# A minibinder against a DUF1801 domain-containing protein

The surface in question belongs to a DUF1801 domain-containing protein from Chloroflexota. It runs along a helix near the N-terminus and onto the neighboring strands, mixing aromatic and aliphatic side chains with charged ones.

Target sequence: MGTPFDYAVARLINACAYVKTAHDLATKWRLDLTGGFTLDLYFNETLGKYSYTLIQGSERVMGWDNAAHHPGLANFPHHAHRPDGRIVPSRLGGDPKVDLDQVRQEIETFLSARKLPAE

Starting minibinder, 65 residues: NKAEEAKKILEEVVDTVKNGGSFTKKEEDKIVARLKELGVKSDSPQMTAVKKVIAIAEALKKAAQ

A script chose the mutations, making each on the best design so far. All structures and effects on binding were computed rather than measured, and may be mistaken.

## V14→W

The starting design had no reliable placement on the target, so V14, in the binder's first helix, had no assignable contacts. With tryptophan there, the candidate ranked worse. Its placement was also uncertain, leaving the loss unexplained.

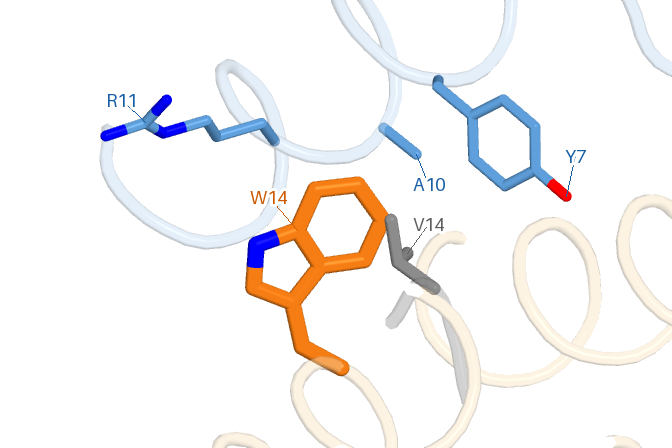
V14→W, with the old side chain gray, the new one orange, and target Y7, A10 and R11 blue. Here and below, any dashes link polar atoms that lie close in one sampled model; the discussion ignores those that don't recur across predictions.

## Q46→I

Binder Q46, in the third helix and likewise without known partners, became isoleucine. This was a predicted loss. The complex remained too poorly defined to suggest why.

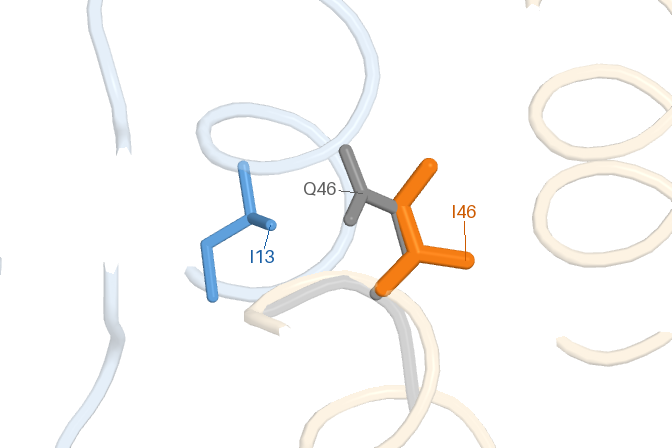
Q46→I with target I13.

## K52→T

Threonine replaced binder K52, another third-helix residue whose contacts were unknown. The candidate ranked worse than the start, again with no dependable interface to interpret.

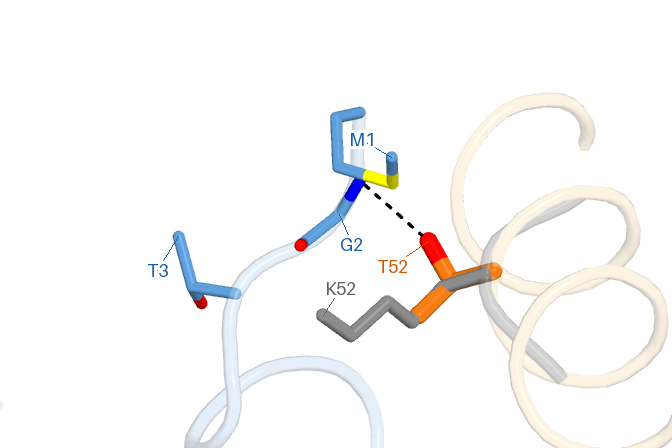
K52→T with target M1, G2 and T3, the old binder overlaid on the new pose.

## V17→A

Binder V17, in the first helix and with no assignable contacts, was shortened to alanine. This ranked better and became the best design so far. The binder now took a defined position, with A17 against target Y7. Perhaps a methyl group let the helix approach the ring more closely than branched valine had.

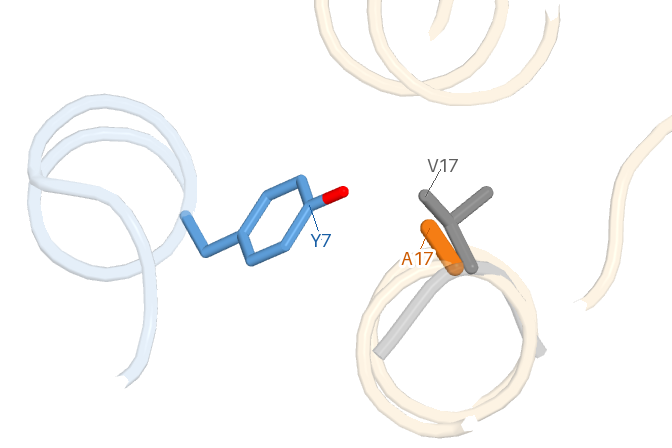
V17→A with target Y7.

## T48→S

In the binder's third helix, T48 lay against target A22 and W29. Changing it to serine brought a large predicted loss, and the placement became uncertain. Threonine's methyl group, which serine lacks, may have supported packing on this nonpolar patch.

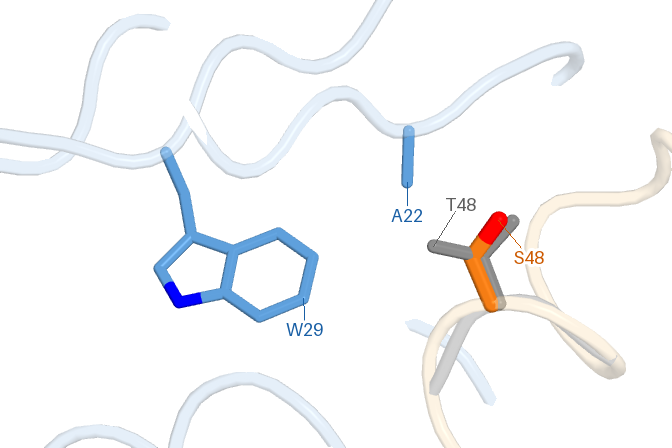
T48→S with target A22 and W29.

## V14→R

Binder V14, now resting against target R11, became arginine. The candidate ranked far worse and could not be placed reliably. Added bulk and a positive charge beside R11 were both plausible causes.

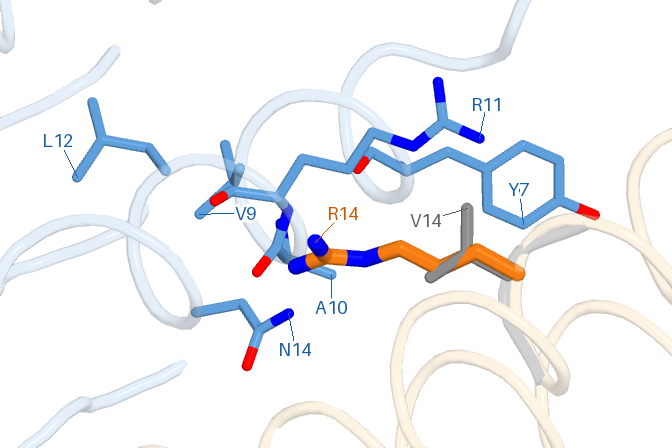
V14→R overlaid on the earlier pose, with target residues including Y7, A10, R11 and N14.

## A57→L

Leucine replaced binder A57, a third-helix residue with no consistent target contact. The predicted loss was large, and the binding geometry became unclear. The contacts did not explain this, though leucine may have crowded its surroundings.

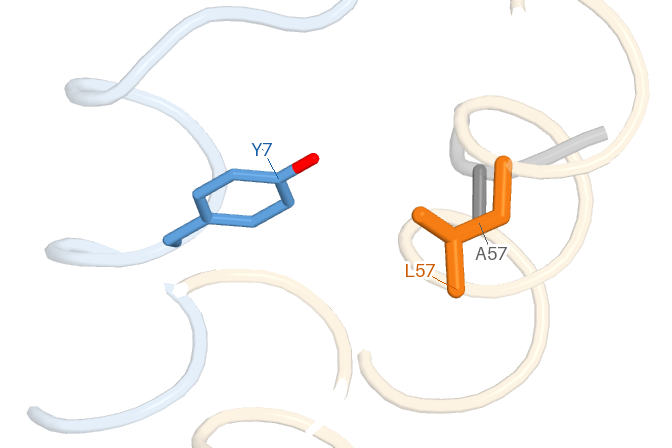
A57→L with target Y7.

## K52→N

Binder K52 lay against target D24 and W29, forming a salt bridge with D24. With asparagine instead, the design ranked far worse. No trustworthy complex emerged, probably because a short, neutral amide could replace neither lysine's reach nor its charge.

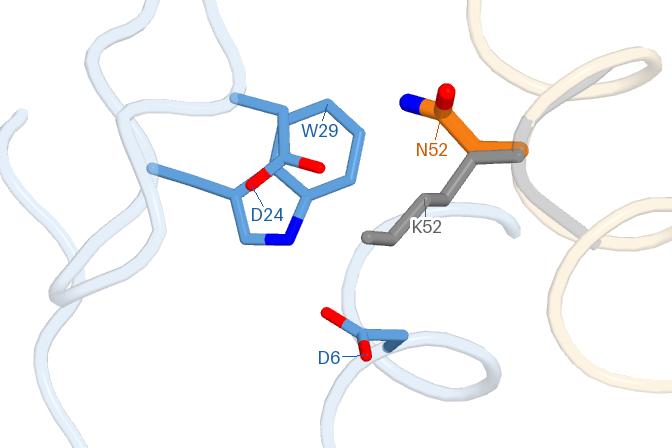
K52→N overlaid on the earlier pose, with target D6, D24 and W29.

## V53→D

Aspartate replaced binder V53, which met target Y7 from the third helix. A large predicted loss followed, with no settled placement. Burying a carboxylate against an aromatic ring was likely costly.

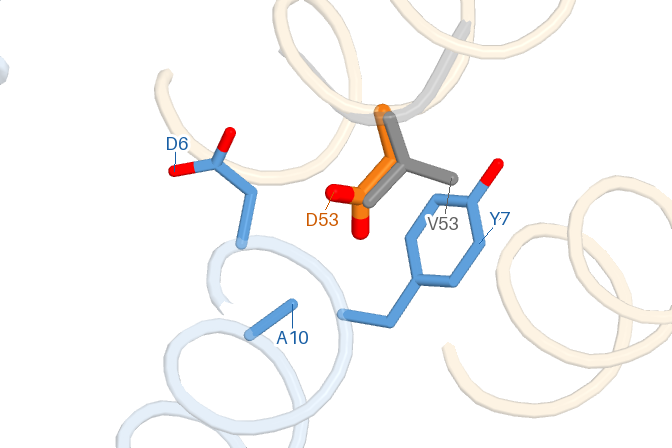
V53→D overlaid on the earlier pose, with target D6, Y7 and A10.

## V14→P

This candidate put proline at binder V14, the neighbor of target R11. It ranked far worse and lacked a defined interface. Proline cannot donate a backbone hydrogen bond and may have distorted the first helix.

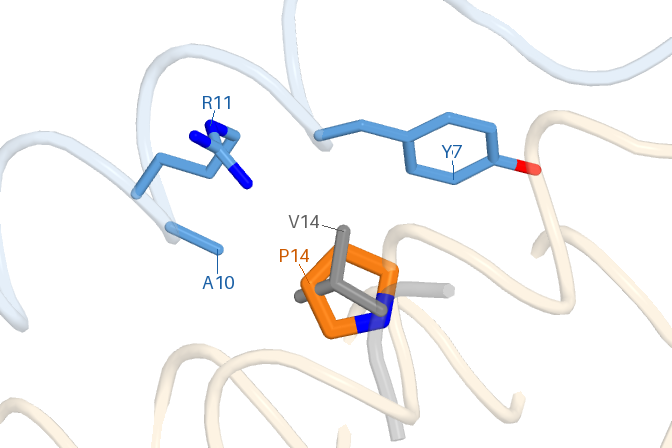
V14→P with target Y7, A10 and R11.

## A49→L

Binder A49, in the third helix, sat against target A10 and I13. Enlarging it to leucine caused a large predicted loss. The binder no longer docked convincingly, suggesting too little room between the helices.

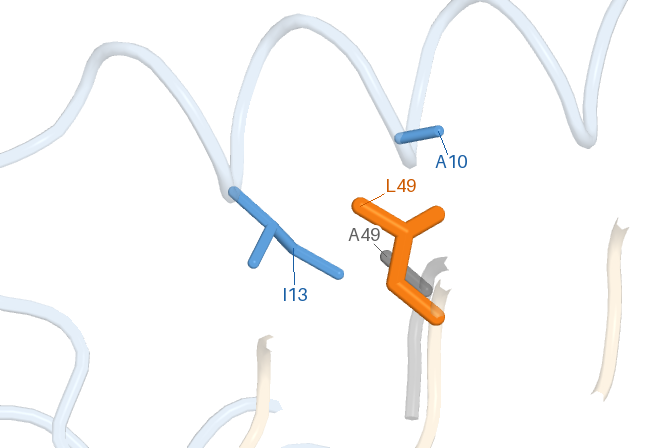
A49→L with target A10 and I13.

## L10→I

Binder L10, which touched target N14 from the first helix, became isoleucine. The candidate ranked far better, and I10 joined A17 in the best design so far.

I10 still touched N14. Elsewhere, binder K52 reached target D6 and binder I56 reached target P4, while binder P45 left target I13. Moving the side chain's branch nearer the backbone may have adjusted how the helices sat, but the local contact alone did not explain the gain.

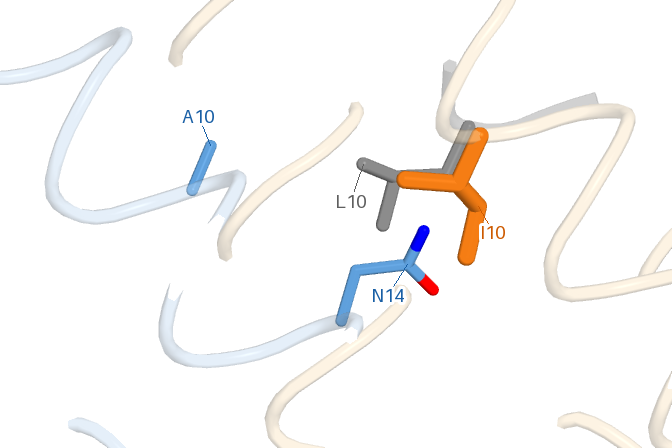
L10→I with target A10 and N14.

## A17→R

Arginine replaced binder A17, beside target Y7. The result was a large predicted loss. R17 still touched Y7, as binder V14 now did, and binder P45 regained target I13, but binder I56 lost target P4 and D6. As with valine, a larger residue here may have prevented a close fit.

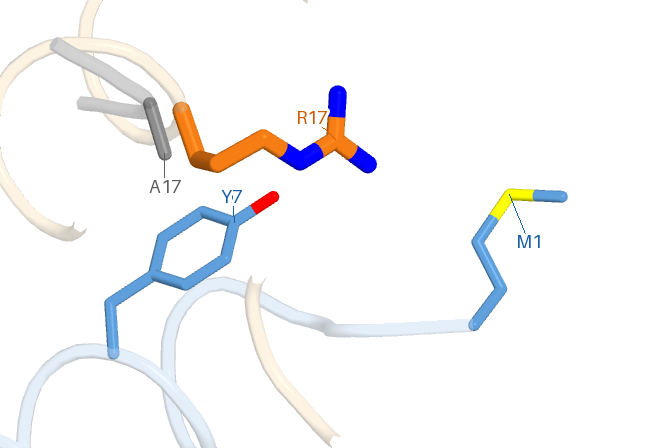
A17→R with target M1 and Y7.

## K52→I

Binder K52, by now touching target D6 and W29 and paired with D24, became isoleucine. This ranked far worse, with no reliable placement. Like threonine and asparagine, isoleucine removed a long, positive side chain that probably suited these acidic surroundings.

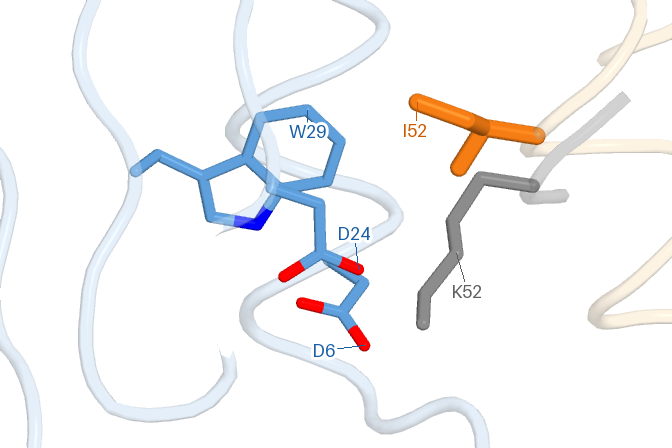
K52→I with target D6, D24 and W29.

## K18→E

In the binder's first helix, K18 touched target Y7 and lay near the like charge of target R11. Switching to glutamate gave a predicted gain and was carried forward with I10 and A17.

E18 contacted target T3, Y7 and K97 and formed salt bridges with R11 and K97, while binder V14 also reached Y7. The reversal probably turned repulsion into attraction.

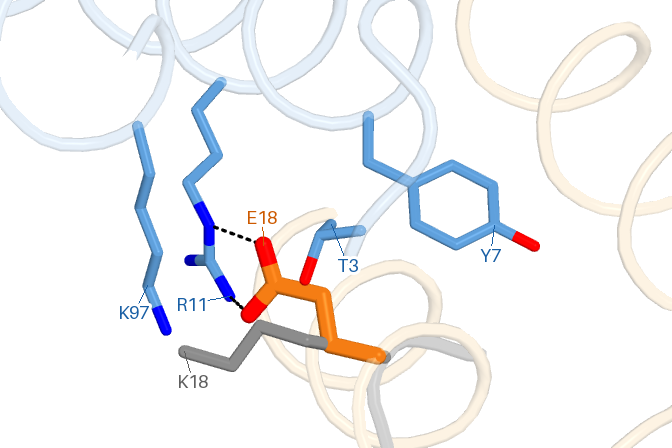
K18→E with target T3, Y7, R11 and K97.

## P45→Y

Tyrosine replaced binder P45, a third-helix residue resting on target V19, K20 and T21. The candidate ranked far worse.

Y45 kept those partners, added target I13 and A22, and hydrogen-bonded to the V19 backbone. Binder K52 also gained a salt bridge with target D6. However, binder E18, T48 and A49 lost target T3, W29 and A10, respectively. The ring seemed to improve its own contacts at the expense of the wider fit.

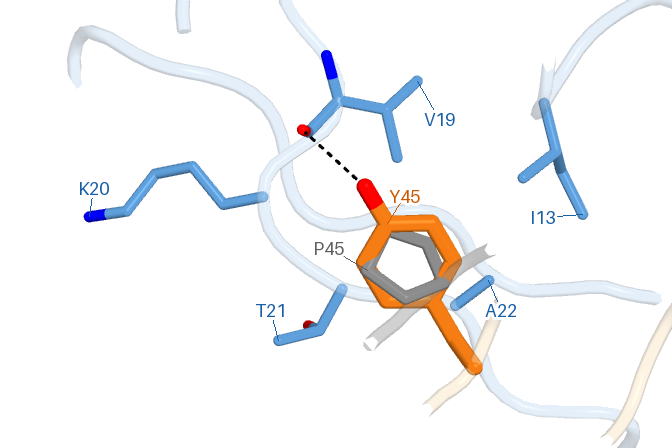
P45→Y with target I13, V19, K20, T21 and A22.

## E11→D

Binder E11, in the first helix, only grazed target R11 and N14. Shortening it to aspartate left the ranking about the same, so E11 stayed. D11 formed a salt bridge with R11 and a hydrogen bond to N14, but the cost of shedding water may have offset them.

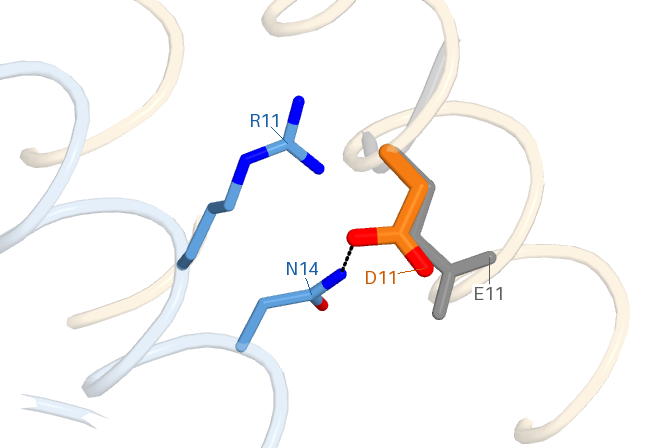
E11→D with target R11 and N14.

## A49→G

Glycine replaced binder A49, removing the methyl group that met target A10 and I13. The prediction was essentially unchanged, and alanine was kept. G49 only brushed A10, while binder P45 and T48 picked up target I13 and A22, respectively, perhaps in compensation.

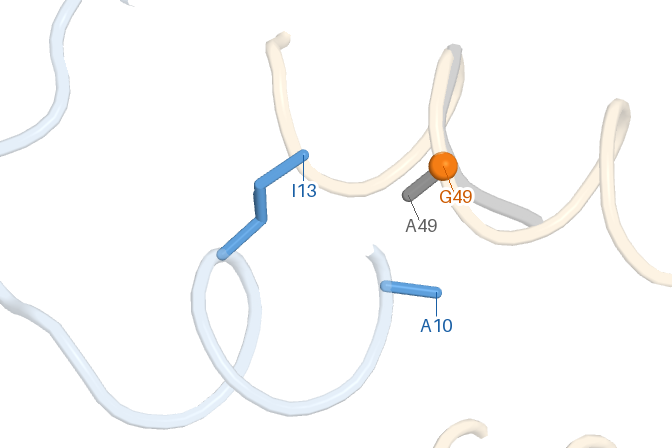
A49→G with target A10 and I13.

## L10→I, V17→A and K18→E together

The best design overall carried these three mutations. It ranked far better than the start, and its interface was predicted with confidence.

Final sequence: NKAEEAKKIIEEVVDTAENGGSFTKKEEDKIVARLKELGVKSDSPQMTAVKKVIAIAEALKKAAQ

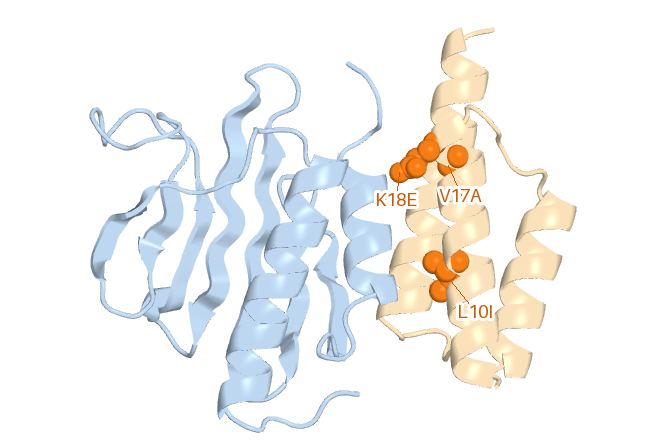
The final complex, with the target pale blue, the binder pale orange, and the side chains from L10→I, V17→A and K18→E as orange spheres.

The predictions favored a binder whose first and third helices surrounded target Y7 with nonpolar side chains: V14, A17, V53 and I56. The backbone of binder A57 hydrogen-bonded to that tyrosine, and binder I56 and L60 covered target P4. Beside target N14, isoleucine was preferred to leucine at binder position 10. Toward the target's strands, binder P45 and T48 outranked their replacements.

Charge was best matched locally. Binder position 18 favored an acid facing target R11 and K97, with binder D15 also pairing with R11. Binder position 52 favored lysine, which could lie against target W29 and pair with D24.

The predictions argued against bulk at binder positions 17, 45, 49 and 57, against tryptophan, arginine or proline at 14, and against a neutral residue at 52 or an acid at 53. They favored a close fit across both helices, and extra contacts at a single position did not ensure a predicted gain.